# Editing a nanobody against an archaeal PIN domain protein

The target was a PIN domain-containing protein from Archaea.

Target sequence: MSKKLSDKTKPIITDTGPLLLVLMGLYDINAIEDFKRLSSKYDSEDYDLVFQFIAKRKIIVTPQVLSEVSNFAEGLKNKFSEFIEGNRTTLEKIDEKYITKTNILASQEVIKFGFTDTSIILAAKETNALVLTDDHPLWGKCKKIGLDTMHMDEILSQKDIFKIGKR

Starting nanobody, numbered sequentially along the chain: EVQLVESGGGLVQPGGSLRLSCAASGFSFSEYLMSWVRQAPGKGLEWVSYINVVGNHTNYADSVKGRFTISRDNSKNTLYLQMNSLRAEDTASYYCARHDAEVLQFDVWGQGTLVTVSS

This is the structural model for those sequences.
Amino acid sequence: MSKKLSDKTKPIITDTGPLLLVLMGLYDINAIEDFKRLSSKYDSEDYDLVFQFIAKRKIIVTPQVLSEVSNFAEGLKNKFSEFIEGNRTTLEKIDEKYITKTNILASQEVIKFGFTDTSIILAAKETNALVLTDDHPLWGKCKKIGLDTMHMDEILSQKDIFKIGKR
Amino acid sequence: EVQLVESGGGLVQPGGSLRLSCAASGFSFSEYLMSWVRQAPGKGLEWVSYINVVGNHTNYADSVKGRFTISRDNSKNTLYLQMNSLRAEDTASYYCARHDAEVLQFDVWGQGTLVTVSS
């Protein structure tokens, strides 16, 4: 069963975790296993699957998500400049959906989900994009209000095909 | 029409080398993670290796790690498997296979190329 979310023309709004994984892998796939913020949750095979899923799709981010990704990537310390330069073209191509603080504060969601997740919810409503997240609460909220959403676990379950014939 | 065609199989002595090729057509090759999968005579399928979309990351079954090298040339729509230090247990039909990001299986297969490792 192919999900109706397989339409390659539908843009993706990414949460912080998925975006950080993709940008880290584009910079240096070996860093995924060495960078503690990611390696506790993901490996290089996870990156390979997620990147294939989003390849050639338009990526939309909110300023809040982009700032969070930058804050985590600054943990690379003296290698942060290489992370930025390695991703400069990709970052320039990513669309930014600006959700104002006024609109976030006016949303009932901000109390429970905070600024970043609320920005994702509002951006998804305005763009009708697929929300890609590794956060179960955000995923559940998006499902409940009828937004198109995919949890990273759905993509990563595909790792089982690389176990064919393994004893 | 979506097509994968393997070539380069043959008879080789233990310790020898072969290079397999897989020519892709009818789809955007550069958008897909690609695998080699093999089937020994009378046995089930065994996944061998994959290479990611851009070609900068690979993975291997433990049985071939260090001996086989997967690569791709997206400008030529071609997948490769360099097989070194071949052993009798590597005797199999070798298939290239396309991974569909939305389905829990390989969705396009080639016809296979036979590799026989024998004295």
């Amino acid at each position: 069963m192919s999900k109706k979310l397989s339409d390659k023309t539908k843009p993706i709004i990414t949460d912080t975790g998925p975006l950080l994984l993709v940008l880290m892998g584009l910079y240096d796939i070996n860093a995924i296993e060495d960078f503690k913020r990611l390696s506790s949750k993901y490996d290089s095979e996870d990156y390979d699957l997620v990147f294939q899923f989003i390849a050639k799709r338009k990526i939309i981010v909110t300023p809040q998500v982009l700032s969070e990704v930058s804050n985590f990537a600054e943990g690379l310390k003296n290698k942060f400049s290489e992370f930025i330069e390695g991703n400069r073209t990709t970052l320039e191509k990513i669309d930014e959906k600006y959700i104002t603080k006024t609109n976030i504060l006016a949303s009932q969601e901000v109390i429970k989900f905070g600024f970043t997740d609320t920005s994702i919810i509002l951006a998804a409503k305005e763009t009708n994009a697929l929300v890609l997240t590794d956060d179960h609460p955000l995923w559940g909220k998006c499902k409940k209000i009828g937004l198109d959403t995919m949890h990273m676990d759905e993509i990563l379950s595909q790792k089982d095909i690389f176990k064919i014939g393994k004893r | 029409e979506v097509q994968l065609v393997e070539s380069g199989g043959g008879l080789v002595q233990p310790g020898g080398s072969l290079r397999l090729s897989c020519a892709a057509s009818g789809f955007s090759f550069s958008e897909y993670l690609m695998s080699w999968v093999r089937q020994a005579p009378g046995k089930g399928l065994e996944w061998v290796s994959y290479i990611n979309v851009v070609g900068n990351h690979t993975n291997y079954a433990d049985s071939v790690k260090g001996r086989f090298t997967i690569s791709r040339d997206n400008s030529k729509n071609t997948l490769y498997l360099q097989m070194n230090s071949l052993r009798a247990e590597d005797t199999a039909s070798y298939y290239c296979a396309r991974h569909d990001a939305e389905v829990l299986q390989f969705d396009v297969w080639g016809q296979g190329t036979l590799v026989t490792v024998s004295s």

Every structure and binding effect described here is a computational prediction rather than a measurement.

## Phenylalanine 29 to isoleucine, histidine 57 to arginine, glutamine 105 to aspartate

After these edits, one in each CDR loop, predicted affinity was far lower than for the starting design, which remained the reference. The mutant could not be placed reliably on the target. The binder's Phe29 and Gln105 had contributed little contact, whereas its His57 had rested against the target's Ile29 and Ser44 and hydrogen-bonded to Asp48. Replacing that ring may have been costly, but the edits were not separated.

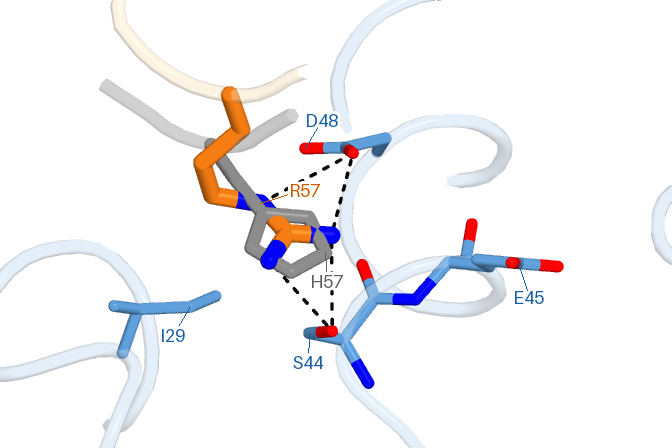
Histidine 57 to arginine near the target's Ile29, Ser44 and Asp48, with the old side chain gray, the new one orange and target residues blue. Only one of the repeated predictions is pictured each time, with dashes for its possible hydrogen bonds; only those that persist from model to model count as bonds in the text.

## Tyrosine 32 to leucine

Computed against the reference, tyrosine 32 to leucine was negative for binding and was dropped. Both side chains at this CDR1 position only grazed the target's Gln52, and the mutant even gained contacts elsewhere. The contacts did not explain the loss.

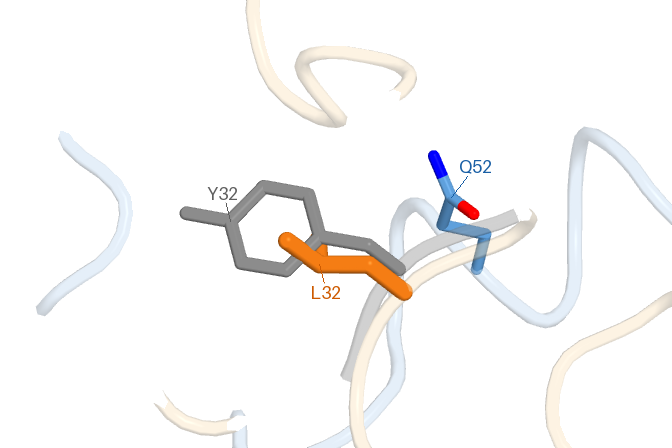
Tyrosine 32 to leucine beside the target's Gln52.

## Alanine 101 to valine, glutamate 102 to tyrosine, leucine 104 to arginine

Binding was evaluated for these CDR3 edits, which greatly helped it in the prediction, and the mutant became the reference.

The binder's Glu102 had touched the target's Phe53 and formed a salt bridge with Arg57. Tyr102 hydrogen-bonded to Arg57 and the Phe53 backbone, lay against Ser6 and Lys8, and paired its backbone with that of Leu5. The binder's Val101 added side-chain contact with Gln158, and its Arg104 reached Leu5. Engaging the target's N-terminal segment probably helped, though no single edit could claim the whole gain.

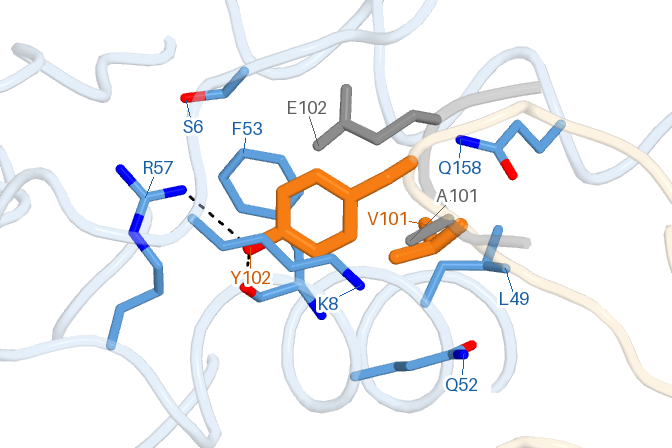
Glutamate 102 to tyrosine and alanine 101 to valine among the target's Ser6, Lys8, Phe53, Arg57 and Gln158.

## Leucine 33 to isoleucine

After leucine 33 to isoleucine, predicted affinity was higher, making this the new reference. In CDR1, leucine had leaned on the target's Phe162, while isoleucine met Asp48, Leu49 and Gln52. The binder's Val101 also gained contact with Leu49 and a backbone hydrogen bond to Gln52. Isoleucine branches closer to the backbone, a shape that apparently suited this helix better.

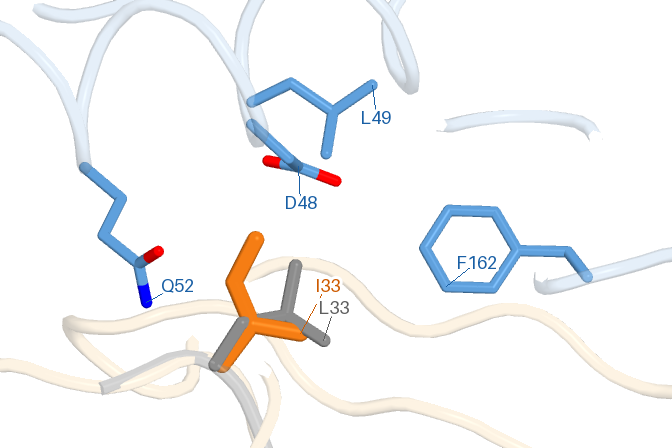
Leucine 33 to isoleucine with the target's Asp48, Leu49, Gln52 and Phe162.

## Valine 101 to alanine

Compared with the reference, valine 101 to alanine was computed to be negative for binding, so valine stayed. This reversal in CDR3 kept contact with the target's Gln52 and Phe53 but lost Leu49 and the backbone hydrogen bond to Gln52. Valine's extra methyl groups seemed to fill a hydrophobic space that alanine left open.

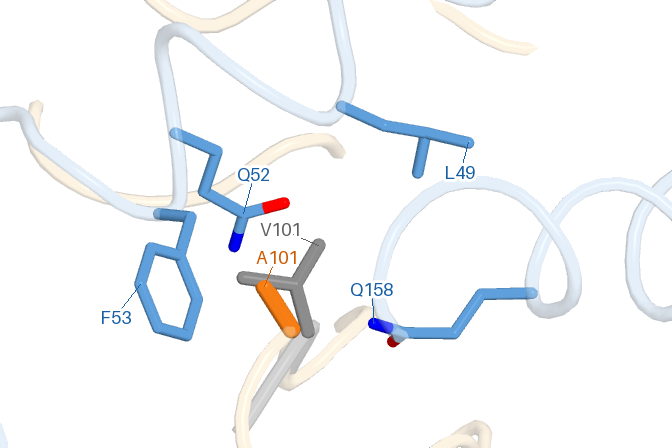
Valine 101 to alanine near the target's Leu49, Gln52, Phe53 and Gln158.

## Valine 53 to leucine

When binding was modelled for valine 53 to leucine, the edit helped, and it joined the reference. Both CDR2 side chains sat against the target's Phe51 and Gln52, so the longer leucine may simply have covered that surface more snugly. Elsewhere, the binder's Arg104 gained a hydrogen bond to the target's Lys3 backbone, while its His57 lost one to Ser44.

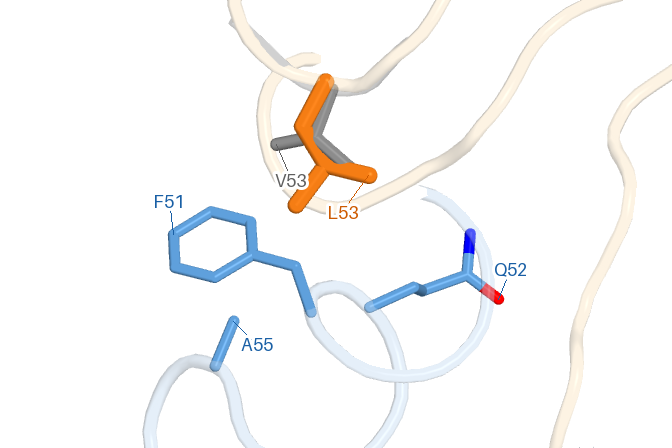
Valine 53 to leucine beside the target's Phe51, Gln52 and Ala55.

## Arginine 104 to isoleucine

After arginine 104 to isoleucine, predicted affinity was much lower, and the reference kept arginine. From CDR3, arginine had lain along the target's Leu5 and Gln158 and hydrogen-bonded to the Lys3 backbone. Isoleucine made no lasting contact. The whole binder shifted, and its framework Trp47 lost a backbone hydrogen bond with the target's Ile164. Arginine's reach and polar tip probably helped hold the pose.

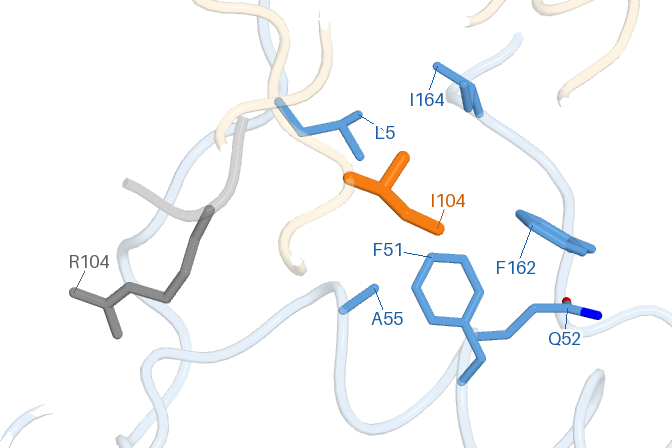
Arginine 104 to isoleucine, with the old binder laid onto the new pose, shown with the target's Leu5, Phe162 and Ile164.

## Serine 35 to proline, aspartate 100 to methionine, glutamine 105 to asparagine

Computed against the reference, this combination was strongly negative for binding and was discarded. Position 35 in CDR1 and positions 100 and 105 in CDR3 had little target contact before or after. Yet the binder's Val101 lost the target's Leu49, and its Tyr102 lost the backbone pairing with Leu5. The edits may have disturbed the support for CDR3, perhaps through proline's rigid backbone, though none was tested alone.

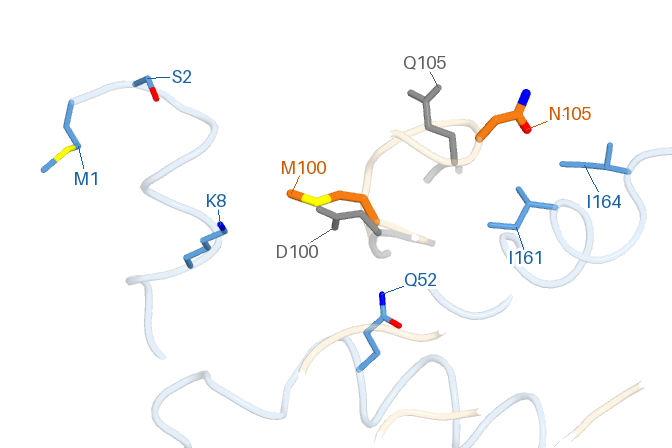
Aspartate 100 to methionine and glutamine 105 to asparagine near the target's Ser2, Gln52 and Ile161.

## Serine 35 to threonine, asparagine 56 to arginine, arginine 104 to serine

Binding was evaluated for these edits, which badly hurt it in the prediction, and the reference stood. The binder's Thr35 met the target's Phe162 more fully than serine had, while its Arg56 in CDR2 found no steady partner. Ser104 hydrogen-bonded to the target's Gln158 but did not reach Lys3 or Leu5. That fitted a need for length at 104, although the other edits may have contributed.

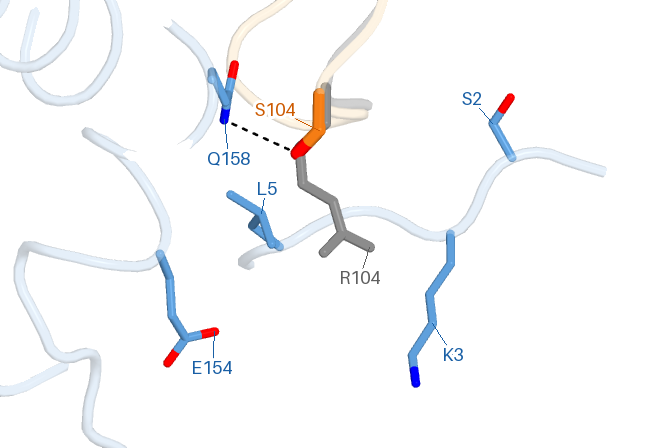
Arginine 104 to serine with the target's Lys3, Leu5 and Gln158.

## Tyrosine 50 to arginine, asparagine 56 to glutamate, tyrosine 102 to arginine

After these edits, predicted affinity fell steeply, and none was kept. No trustworthy binding position emerged. The binder's Asn56 had been peripheral, but its Tyr50 in CDR2 had covered the target's Glu45, Asp48 and Phe162, and its Tyr102 had engaged the N-terminal segment. Losing both rings was a plausible cause, and Arg102 may also have been repelled by the target's lysines and Arg57.

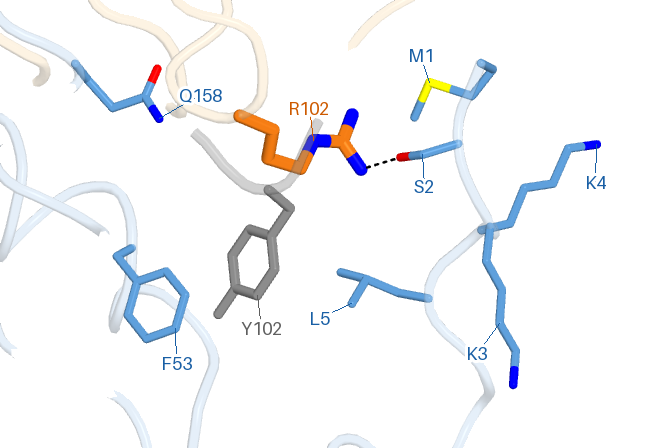
Tyrosine 102 to arginine near the target's Lys3, Lys4, Leu5 and Phe53.

## Valine 101 to methionine

Set against the reference, valine 101 to methionine gave a negative computed outcome and was rejected. Methionine touched the same target residues as valine and reached Ile155 too, but lost the backbone hydrogen bond to Gln52. The binder's Arg104 also let go of the target's Lys3. With alanine predicted to be weaker as well, the site appeared to prefer an intermediate, compact side chain.

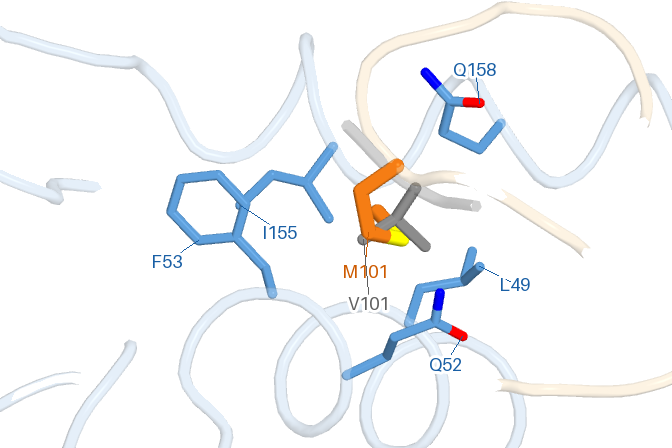
Valine 101 to methionine among the target's Leu49, Gln52, Phe53, Ile155 and Gln158.

## Isoleucine 33 to phenylalanine, serine 35 to glycine, phenylalanine 106 to glycine

When binding was modelled for this trio, it suffered heavily, leaving the reference unchanged. The binder's Phe33 kept isoleucine's partners, and Gly35 stayed marginal. In CDR3, Gly106 lost the contacts phenylalanine had made with the target's Ile161 and Ile164, and the binder's Trp47 came away from Phe162 and Ile164. Uncovering this hydrophobic patch was a likely cost, though it was not isolated.

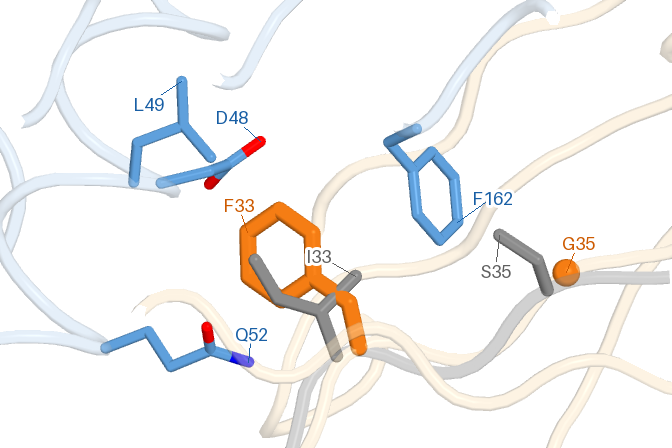
Isoleucine 33 to phenylalanine and serine 35 to glycine near the target's Asp48, Leu49, Gln52 and Phe162.

## Serine 35 to glutamine, valine 101 to tryptophan, arginine 104 to serine

After these edits, predicted affinity was far lower, and the mutant was set aside. Its placement was too uncertain to read contacts from. Tryptophan may have overfilled the space valine had occupied between the target's Leu49, Phe53 and Gln158, but the larger Gln35 and the loss of the binder's Arg104 could also have been responsible.

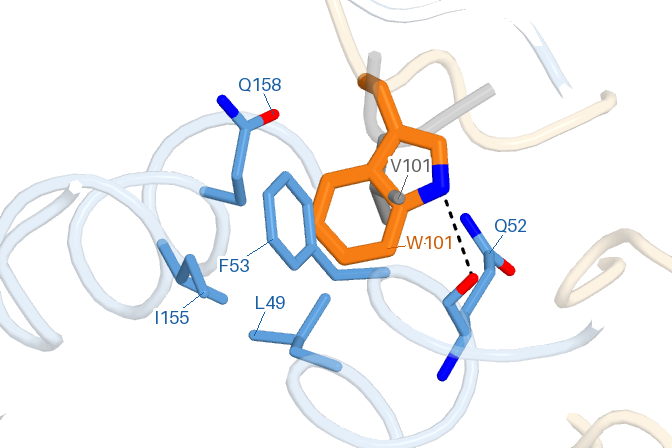
Valine 101 to tryptophan with the target's Leu49, Phe53, Ile155 and Gln158.

## Tyrosine 50 to phenylalanine

Computed against the reference, tyrosine 50 to phenylalanine was strongly negative for binding, so tyrosine stayed. The ring still lay against the target's Glu45, Asp48 and Phe162, but without a hydroxyl it could not hydrogen-bond to Asp48. A partly buried carboxylate needs donors, which probably explained the large penalty. CDR3 also lost contacts with the target's Lys3 and Lys4.

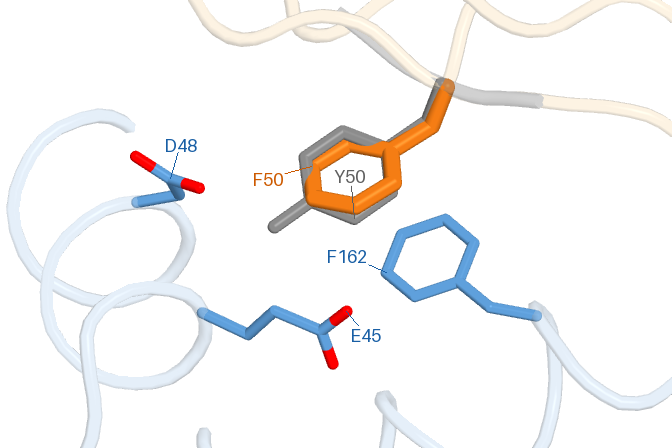
Tyrosine 50 to phenylalanine beside the target's Glu45, Asp48 and Phe162.

## Leucine 53 to phenylalanine

Binding was evaluated for leucine 53 to phenylalanine, which was predicted to hurt it severely and was not kept. The new ring still touched the target's Phe51 but traded Gln52 for Tyr47 and Asp48. The binder's Tyr50 and His57 both lost close packing with Asp48, suggesting that the ring disrupted the fit of CDR2.

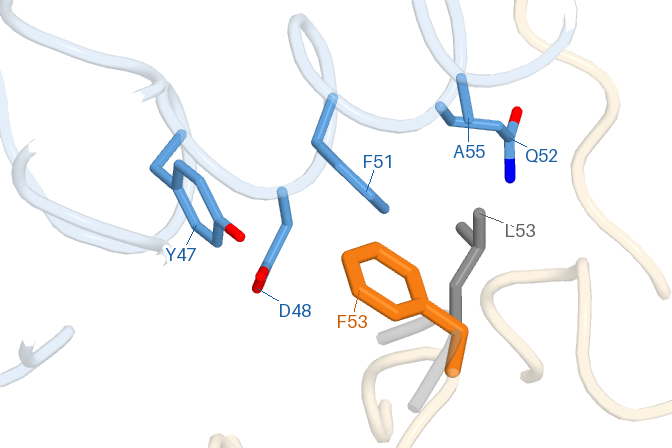
Leucine 53 to phenylalanine near the target's Tyr47, Asp48, Phe51 and Gln52.

## Leucine 53 to tyrosine

After leucine 53 to tyrosine, predicted affinity was far lower, and leucine remained. Tyrosine kept the target's Phe51 and hydrogen-bonded to Tyr47, but it too abandoned Gln52. Even a new salt bridge from the binder's Arg104 to the target's Glu154 did not compensate. Both aromatic rings seemed too bulky to sit where leucine had.

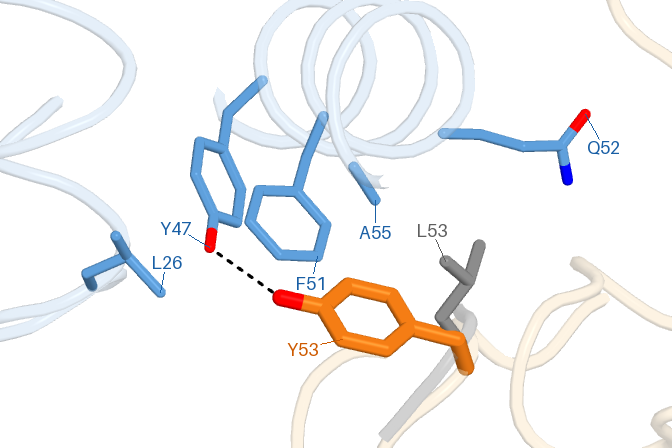
Leucine 53 to tyrosine near the target's Tyr47, Phe51 and Gln52.

## Serine 35 to valine, histidine 99 to valine, valine 101 to asparagine

Compared with the reference, this mutant was computed to be strongly negative for binding and was dropped. The binder's Val35 settled against the target's Phe162, but Val99 in CDR3 lacked histidine's hydrogen bond to Gln158. Asn101 hydrogen-bonded to the target's Gln52 while losing Leu49 and Phe53, and neighbouring Tyr102 slipped from Leu5 and Ser6. A polar group probably suited that hydrophobic site poorly, though the edits' shares were unresolved.

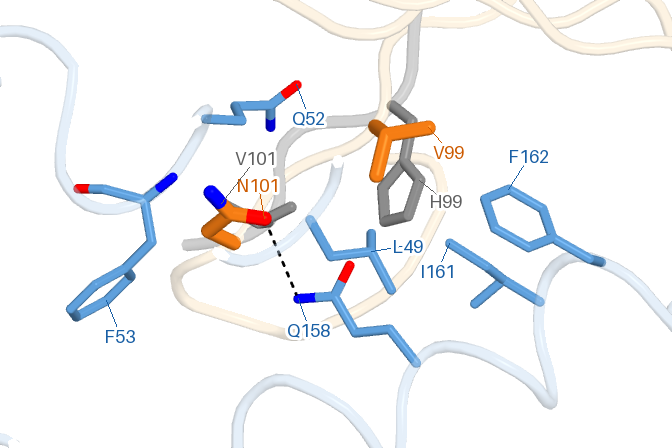
Valine 101 to asparagine and histidine 99 to valine among the target's Leu49, Gln52, Phe53, Gln158 and Phe162.

## What the predictions favored

The best design combined Ile33, Leu53, Val101, Tyr102 and Arg104. It was predicted to bind far better than the starting nanobody, with a confidently modelled interface.

Final sequence: EVQLVESGGGLVQPGGSLRLSCAASGFSFSEYIMSWVRQAPGKGLEWVSYINLVGNHTNYADSVKGRFTISRDNSKNTLYLQMNSLRAEDTASYYCARHDVYVRQFDVWGQGTLVTVSS

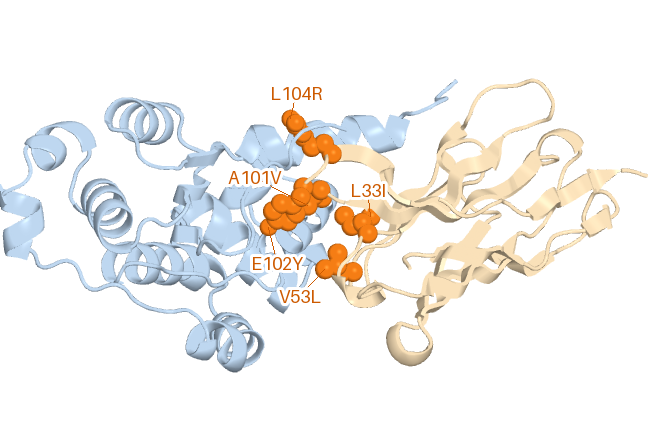
The final complex, with the target pale blue, the binder pale orange and side chains that differ from the start as orange spheres.

Along the target's helix from Ser44 to Phe53, the predictions favored hydrogen-bond donors facing the acidic residues. The binder's Tyr50, Asn52 and His57 bonded to Asp48 and its Asn59 to Glu45, with the Tyr50 hydroxyl shown to matter by a single edit. Around the target's Leu49, Phe51 and Gln52, they favored medium-sized aliphatic side chains: isoleucine at binder position 33, leucine at 53 and valine at 101.

The target's N-terminal segment appeared to suit long side chains able to both pack and hydrogen-bond, as the binder's Tyr102 and Arg104 did. Near the other end of the target, the binder's Trp47, His99 and Phe106 laid rings over Ile161, Phe162 and Ile164, and His99 also bonded to Gln158.

The predictions argued against aromatic rings at binder position 53, a smaller or longer residue at 101, removing the hydroxyl at 50, and replacing Arg104 with a short side chain. Leucine at 32 was also disfavored despite its slight contact. Every mutant altering Ser35 fared badly, but always alongside other edits, so that position's own role remained uncertain.